# Side-chain preferences of an antibody Fv against an AraC/XylS-type domain

The target is an HTH araC/xylS-type domain-containing protein from Bacillales, modelled with this sequence: MESGAFAAFEQIKSKLENAYMDHHRIEKMAEEYGISASYLRKLFLKYTGMGPKEYHMHIQNQQACRYLTFTDYPVREIAKLCGFYEEYHFSKMFKQLNGVSPTAYRSSQRTGE

The starting binder is an antibody Fv: VH: QVQLQESGPGLVKPSETLSLTCTVSGFSVSRASWHWVRQAPGKGLEWLGVISGSGSTYYNTPFTSRLTISVDTSKNQFSLKLSSVTAADTAVYYCARFDSATGAHWGQGTLVTVSS VL: EIVLTQSPDFQSVTPKEKVTITCRASQSVGKYLHWYQQKPDQSPKLLIKHATELMSGIPSRFSGSGSGTDFTLTINSLEAEDAATYYCQQSNNFTRTFGQGTKLEIK

The site is largely helical. Target Phe70 lies among VH Ser33, Val50, Ser56 and Tyr58 and VL Phe94. VL also meets target Arg66, Tyr67, Tyr73, Glu77 and Leu81, while VH reaches Asp72 and Gln109. Numbering is sequential along each chain.

All structures and binding outcomes here come from computation, not experiment. Each design is made from, and compared with, the best so far, called the template.

## 1. VH position 100

VH serine 100, in CDR-H3, is mutated to isoleucine. The serine hydrogen-bonds to the target loop residue Asp72 through both backbone and side chain. The mutation makes predicted binding much stronger.

Ile100 keeps the backbone bond and rests against Asp72, suggesting that added packing outweighs the lost hydroxyl bond here. This design becomes the template.

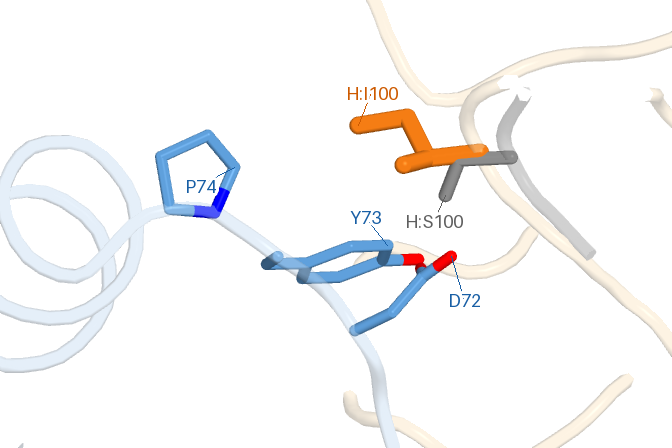
VH serine 100 (gray) to isoleucine (orange), with target Asp72, Tyr73 and Pro74 (blue). Dashes in these pictures mark polar contacts in a single prediction; the text counts only contacts that most of the models share.

## 2. VH position 58

Here VH tyrosine 58 to glutamate is examined, replacing a CDR-H2 ring that lies against target Arg66 and Phe70. Predicted binding is greatly diminished by it.

Glu58 forms a salt bridge with Arg66 and still touches Phe70. The charge pair apparently cannot replace the broad aromatic surface, perhaps because partly burying a carboxylate is costly.

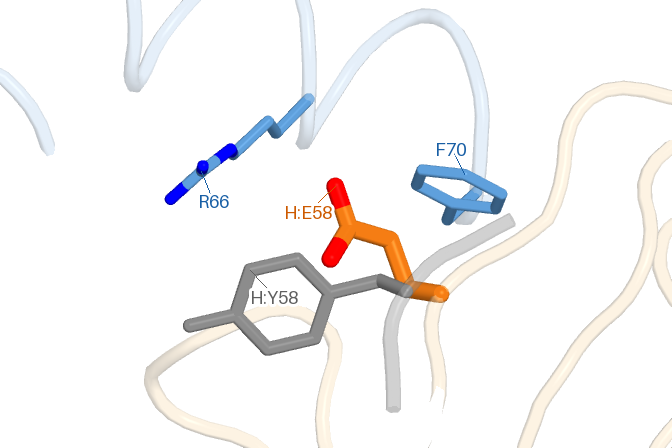
VH tyrosine 58 to glutamate, with target Arg66 and Phe70.

## 3. VH positions 30 and 58, VL position 92

This design combines VH serine 30 to asparagine, VH tyrosine 58 to phenylalanine and VL asparagine 92 to phenylalanine. Ser30 grazes target Arg110 and Thr111, Tyr58 contacts Arg66 and Phe70, and the Asn92 backbone bonds to Tyr67. The variant is predicted to bind the target worse.

Asn30 stays peripheral, Phe58 retains the packing, and Phe92 keeps its backbone bond while reaching target Met21 and Leu81. VH Ser52 also gains a bond to the target Gln109 backbone. These contacts do not explain the decline.

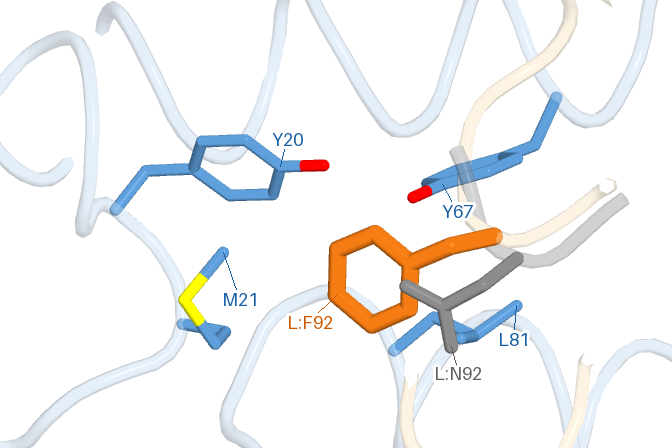
VL asparagine 92 to phenylalanine, with target Met21, Tyr67 and Leu81.

## 4. VH position 58, VL positions 91 and 92

VH tyrosine 58 to glutamate, beside target Arg66 and Phe70, is joined by VL serine 91 to threonine and asparagine 92 to serine. These CDR-L3 residues hydrogen-bond to target Tyr73 and Tyr67, respectively. Together the mutations make predicted binding much weaker.

The VL bonds persist and Glu58 pairs with Arg66, but VL Phe94 loses its packing with Tyr67. Glu58, damaging alone, could account for the result.

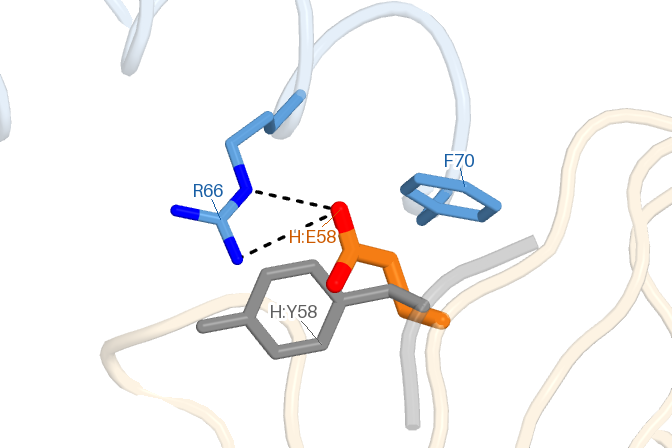
VH tyrosine 58 to glutamate, beside target Arg66 and Phe70.

## 5. VL position 94

Here VL phenylalanine 94 to proline is examined, where CDR-L3 covers target Arg66, Tyr67 and Phe70. Modelled binding is diminished by it.

Pro94 touches the same residues, but VH Ile100 loses its backbone bond to target Asp72. Proline's constrained backbone may alter how the Fv sits.

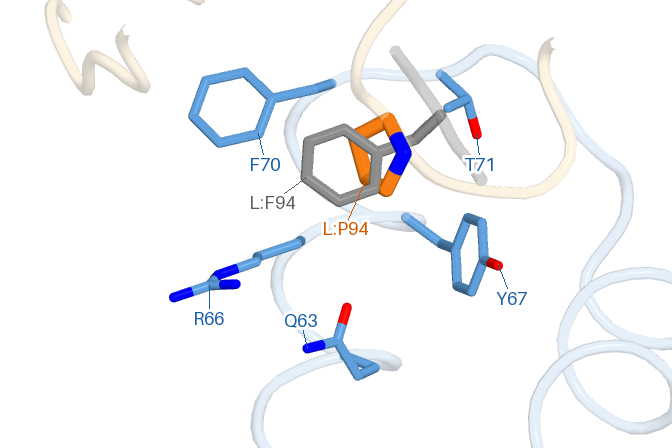
VL phenylalanine 94 to proline, with target Arg66, Tyr67 and Phe70.

## 6. VH positions 50, 54 and 58

The mutations are VH valine 50 to threonine, serine 54 to lysine and tyrosine 58 to phenylalanine, all in CDR-H2. Val50 and Tyr58 flank target Phe70, while Ser54 bonds to the Gln109 backbone. The variant is predicted to bind much worse.

No reliable bound arrangement emerges. Added polarity beside Phe70, or a long lysine replacing a small hydrogen-bond donor, could contribute, but neither is tested alone.

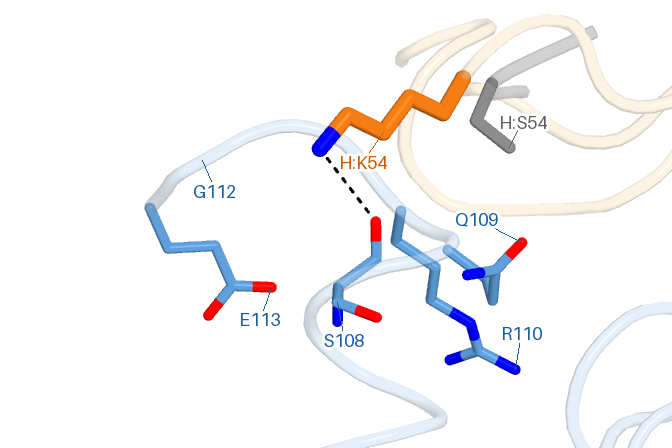
VH serine 54 to lysine, with target Ser108, Gln109 and Arg110.

## 7. VH position 31

VH arginine 31 to leucine alters a CDR-H1 residue that only brushes target Arg110 and Thr111. The mutation makes computed binding weaker.

Leu31 gains a backbone hydrogen bond to Arg110, so the contacts offer no clear reason. A hydrophobic side chain may be poorly suited to this edge of the interface.

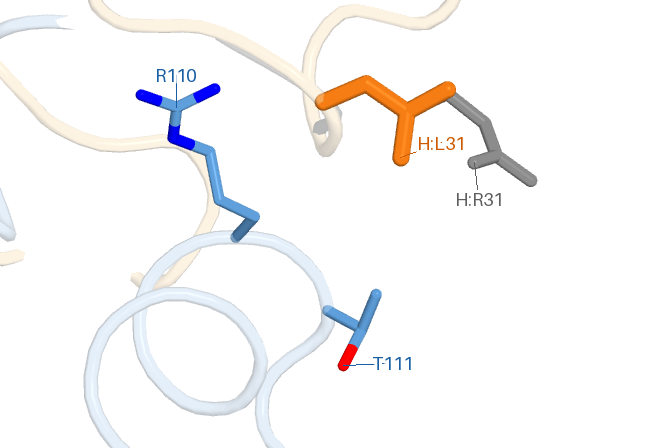
VH arginine 31 to leucine, with target Arg110 and Thr111.

## 8. VL position 94

Here VL phenylalanine 94 to asparagine is examined, replacing the ring against target Arg66, Tyr67 and Phe70. Predicted binding is sharply diminished by it.

The Fv cannot be placed with confidence. A small polar amide probably matches this largely aromatic patch less well than either phenylalanine or the nonpolar ring of proline.

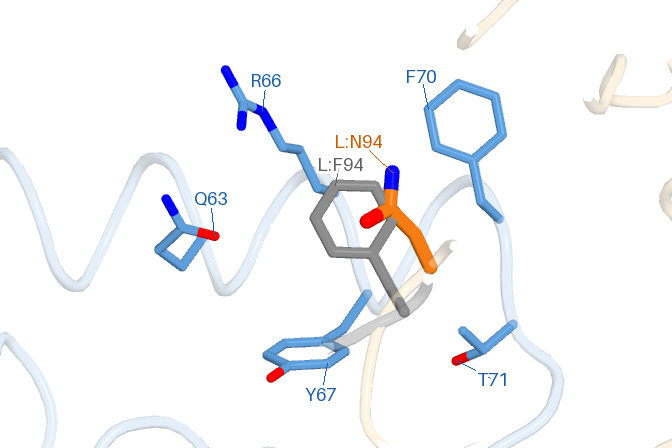
VL phenylalanine 94 to asparagine, with target Arg66, Tyr67 and Phe70.

## 9. VH positions 33 and 58, VL position 32

VH serine 33 to arginine and tyrosine 58 to arginine change neighbours of target Phe70. VL tyrosine 32 to aspartate replaces a CDR-L1 ring that contacts target Tyr73 and Leu81 and hydrogen-bonds to Glu77. The variant is expected to bind far worse.

Its bound geometry is uncertain. Plausibly the arginines crowd Phe70 and repel target Arg66, while the aspartate gives up packing and sets a negative charge near Glu77.

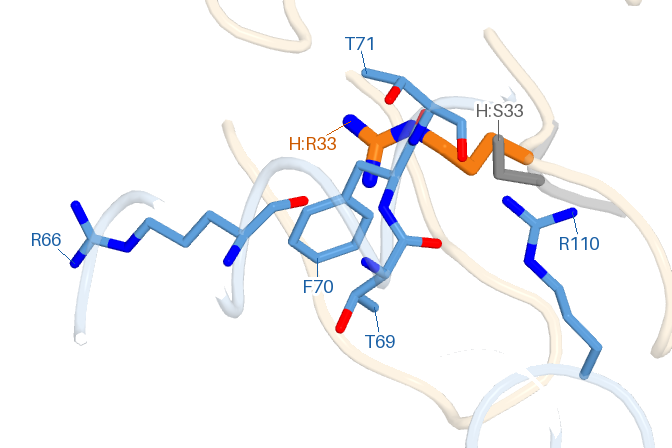
VH serine 33 to arginine, laid onto the template's pose, with target Arg66, Thr69 and Phe70.

## 10. VL position 93

VL asparagine 93 to leucine changes a residue in marginal contact with target Tyr67. The mutation makes predicted binding weaker.

Leu93 only skims target Tyr20 and Tyr67. The contacts reveal little, though the leucine may add hydrophobic surface without burying it.

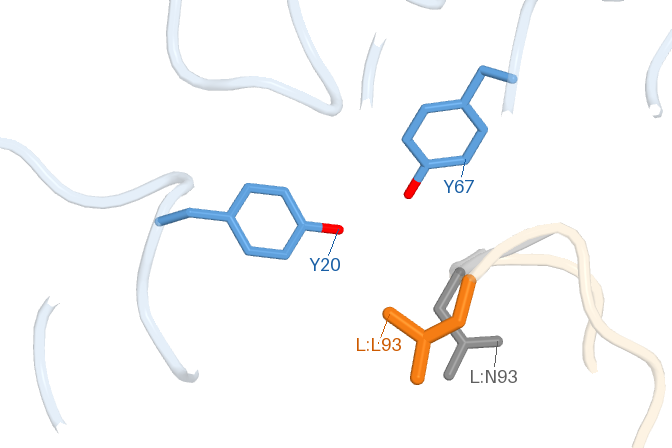
VL asparagine 93 to leucine, with target Tyr20 and Tyr67.

## 11. VH positions 58 and 100, VL position 92

Here VH tyrosine 58 to glutamate, VH isoleucine 100 to serine and VL asparagine 92 to leucine are examined. Tyr58 contacts target Arg66 and Phe70, Ile100 meets Asp72, and Asn92 bonds to Tyr67. Predicted binding is essentially unaffected, and the template stays.

Glu58 pairs with Arg66, Ser100 regains its side-chain bond to Asp72, and Leu92 keeps the backbone bond. Each VH substitution is strongly disfavored alone, so Leu92 or the combination may compensate, although the contacts do not show how.

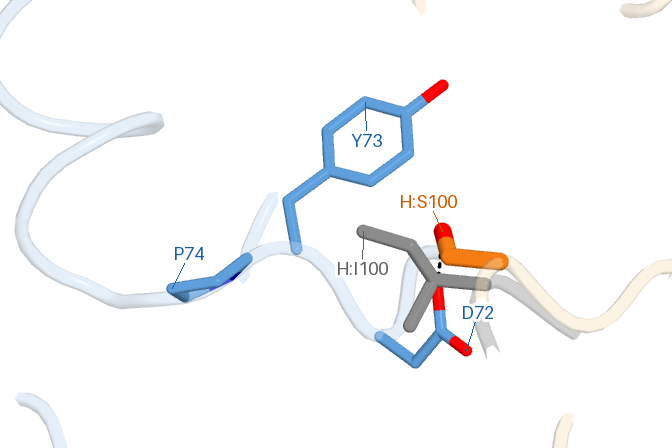
VH isoleucine 100 to serine, with target Asp72, Tyr73 and Pro74.

## 12. VL position 91

VL serine 91 hydrogen-bonds to target Tyr73 through both its backbone and its hydroxyl. The serine 91 to valine variant is predicted to bind much worse.

No dependable model of the complex results. Valine lacks the hydroxyl and adds a branch close to the backbone, either of which could disturb the fit against Tyr73.

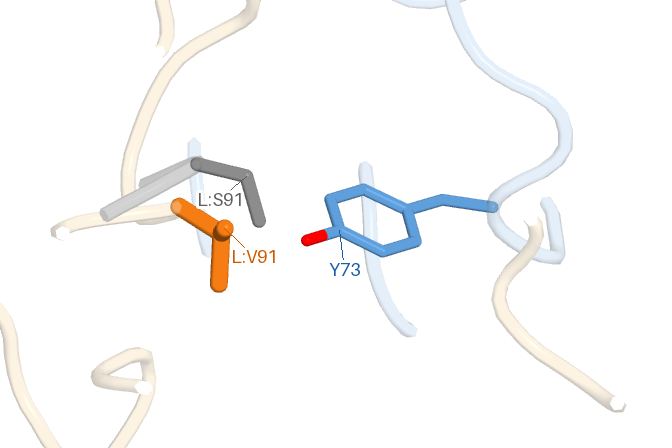
VL serine 91 to valine, with target Tyr73.

## 13. VH position 100, VL positions 93 and 94

VH isoleucine 100 to serine accompanies VL asparagine 93 to threonine and phenylalanine 94 to valine. Ile100 rests on target Asp72, Asn93 grazes Tyr67, and Phe94 covers Arg66, Tyr67 and Phe70. The mutations make predicted binding stronger, and this design becomes the template.

Ser100 again bonds to Asp72 through its hydroxyl, Thr93 stays marginal, and Val94 keeps the ring's partners. VH Ser52 now meets Phe70, and VH Tyr58 gains a hydrogen bond to Arg66. A smaller hydrophobic residue at VL 94 may let CDR-H2 settle closer, but its contribution is not isolated.

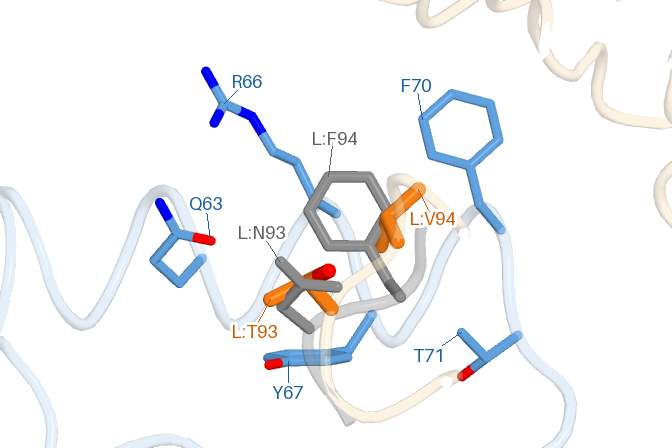
VL phenylalanine 94 to valine and asparagine 93 to threonine, with target Arg66, Tyr67 and Phe70.

## 14. VH position 57, VL positions 31 and 91

Here VH threonine 57 to leucine, VL lysine 31 to tyrosine and VL serine 91 to isoleucine are examined. Thr57 brushes target Phe70, Lys31 forms a salt bridge with Glu77, and Ser91 bonds to Tyr73. Computed binding is greatly diminished by them.

Leu57 remains peripheral, Tyr31 finds no lasting contact, and Ile91 keeps only the backbone bond. Losing the salt bridge and the hydroxyl bond is the likely cost.

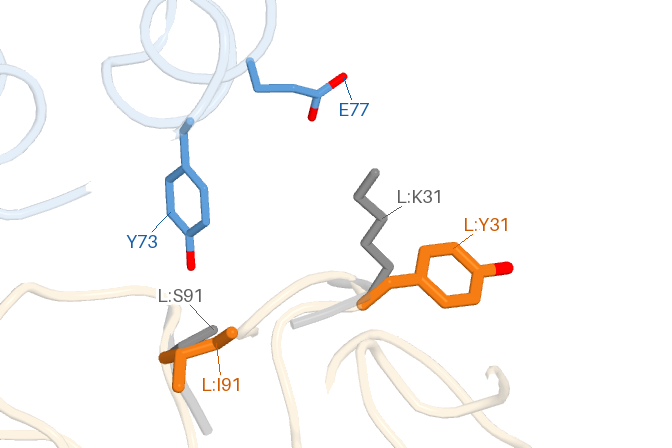
VL serine 91 to isoleucine and lysine 31 to tyrosine, with target Tyr73 and Glu77.

## 15. VH positions 30 and 58, VL position 32

This design carries VH serine 30 to tryptophan, VH tyrosine 58 to glutamine and VL tyrosine 32 to glycine. Ser30 lightly touches target Arg110 to Gly112, Tyr58 engages Arg66 and Phe70, and Tyr32 meets Tyr73, Glu77 and Leu81. The variant is predicted to bind far worse.

Trp30 lies against target Arg110, Thr111 and Glu113. Gln58 keeps the Arg66 hydrogen bond but packs only against Phe70. Gly32 disengages, and the links from VL Lys31 to Glu77 and VH Ser56 to Gln109 disappear. New packing at the rim apparently cannot offset removing the tyrosines.

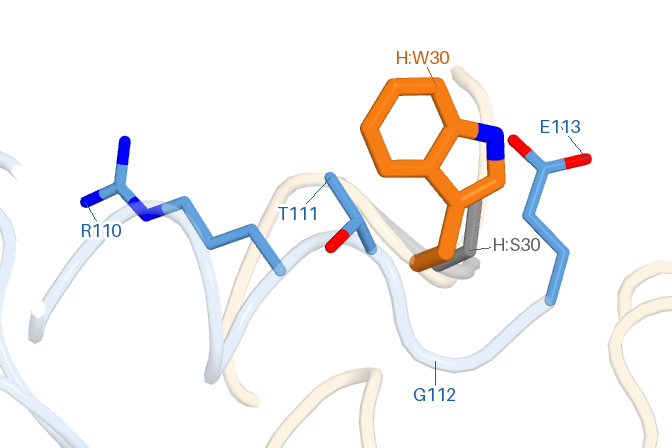
VH serine 30 to tryptophan, with target Arg110, Thr111 and Glu113.

## 16. VH positions 54 and 58, VL position 92

VH serine 54 to arginine and tyrosine 58 to arginine are combined with VL asparagine 92 to aspartate. The original residues hydrogen-bond to target Gln109, Arg66 and Tyr67, respectively. The mutations make predicted binding much weaker.

Arg54 shifts its side-chain bond to the target Ser108 backbone, and VH Ser56 loses its bond to Gln109. Asp92 keeps the backbone bond. Arg58 still packs but places a positive charge beside Arg66, so repulsion probably contributes.

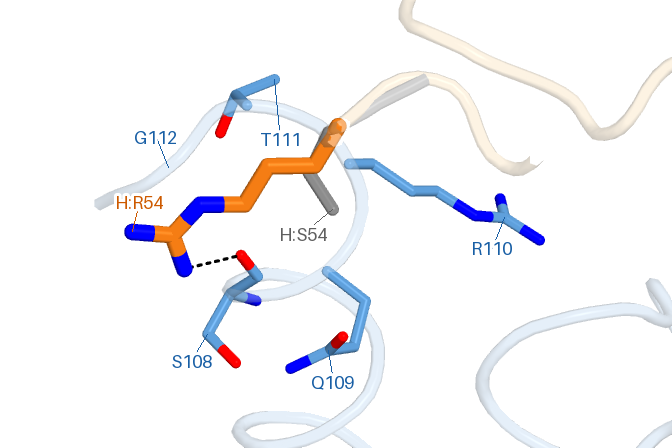
VH serine 54 to arginine, with target Ser108, Gln109 and Gly112.

## What the target asks of a binder

The best design overall is design 13: VH: QVQLQESGPGLVKPSETLSLTCTVSGFSVSRASWHWVRQAPGKGLEWLGVISGSGSTYYNTPFTSRLTISVDTSKNQFSLKLSSVTAADTAVYYCARFDSATGAHWGQGTLVTVSS VL: EIVLTQSPDFQSVTPKEKVTITCRASQSVGKYLHWYQQKPDQSPKLLIKHATELMSGIPSRFSGSGSGTDFTLTINSLEAEDAATYYCQQSNTVTRTFGQGTKLEIK

It differs from the start only by VL Thr93 and Val94, which together give much stronger predicted binding.

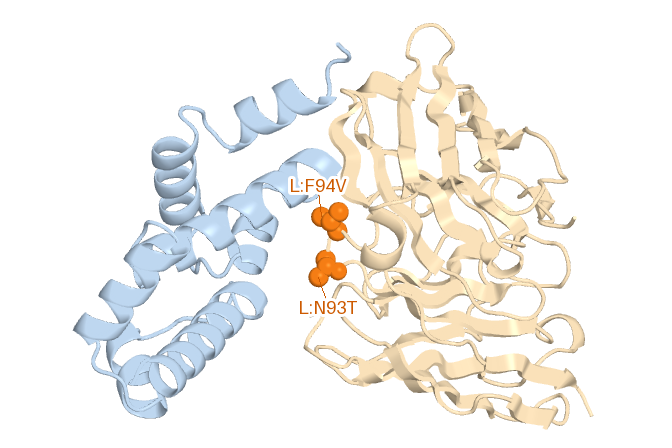
The final complex, with the target pale blue, the binder pale orange and the side chains that differ from the start as orange spheres.

The predictions favor surrounding target Phe70 with uncharged side chains: serines at VH 33, 52 and 56, valine at VH 50, tyrosine at VH 58 and a hydrophobic residue at VL 94, best as valine alongside Thr93. Around target Tyr73 and Glu77, they favor the small hydroxyl of VL Ser91, the ring of VL Tyr32 and the positive charge of VL Lys31, although the last two are changed only in combinations. VH Ser54 bonds to the target Gln109 backbone, while VL 92 holds target Tyr67 through its own backbone with varied side chains. Against target Asp72, VH 100 does better as isoleucine in the starting background, yet the best design has serine, and isoleucine is untested with the final VL pair.

The predictions disfavor asparagine or proline at VL 94, branched hydrophobic residues at VL 91, and leucine at the peripheral VH 31 and VL 93. Charge at VH 58 is usually costly, even when it forms a salt bridge, and no design replacing that tyrosine is predicted to outperform its template.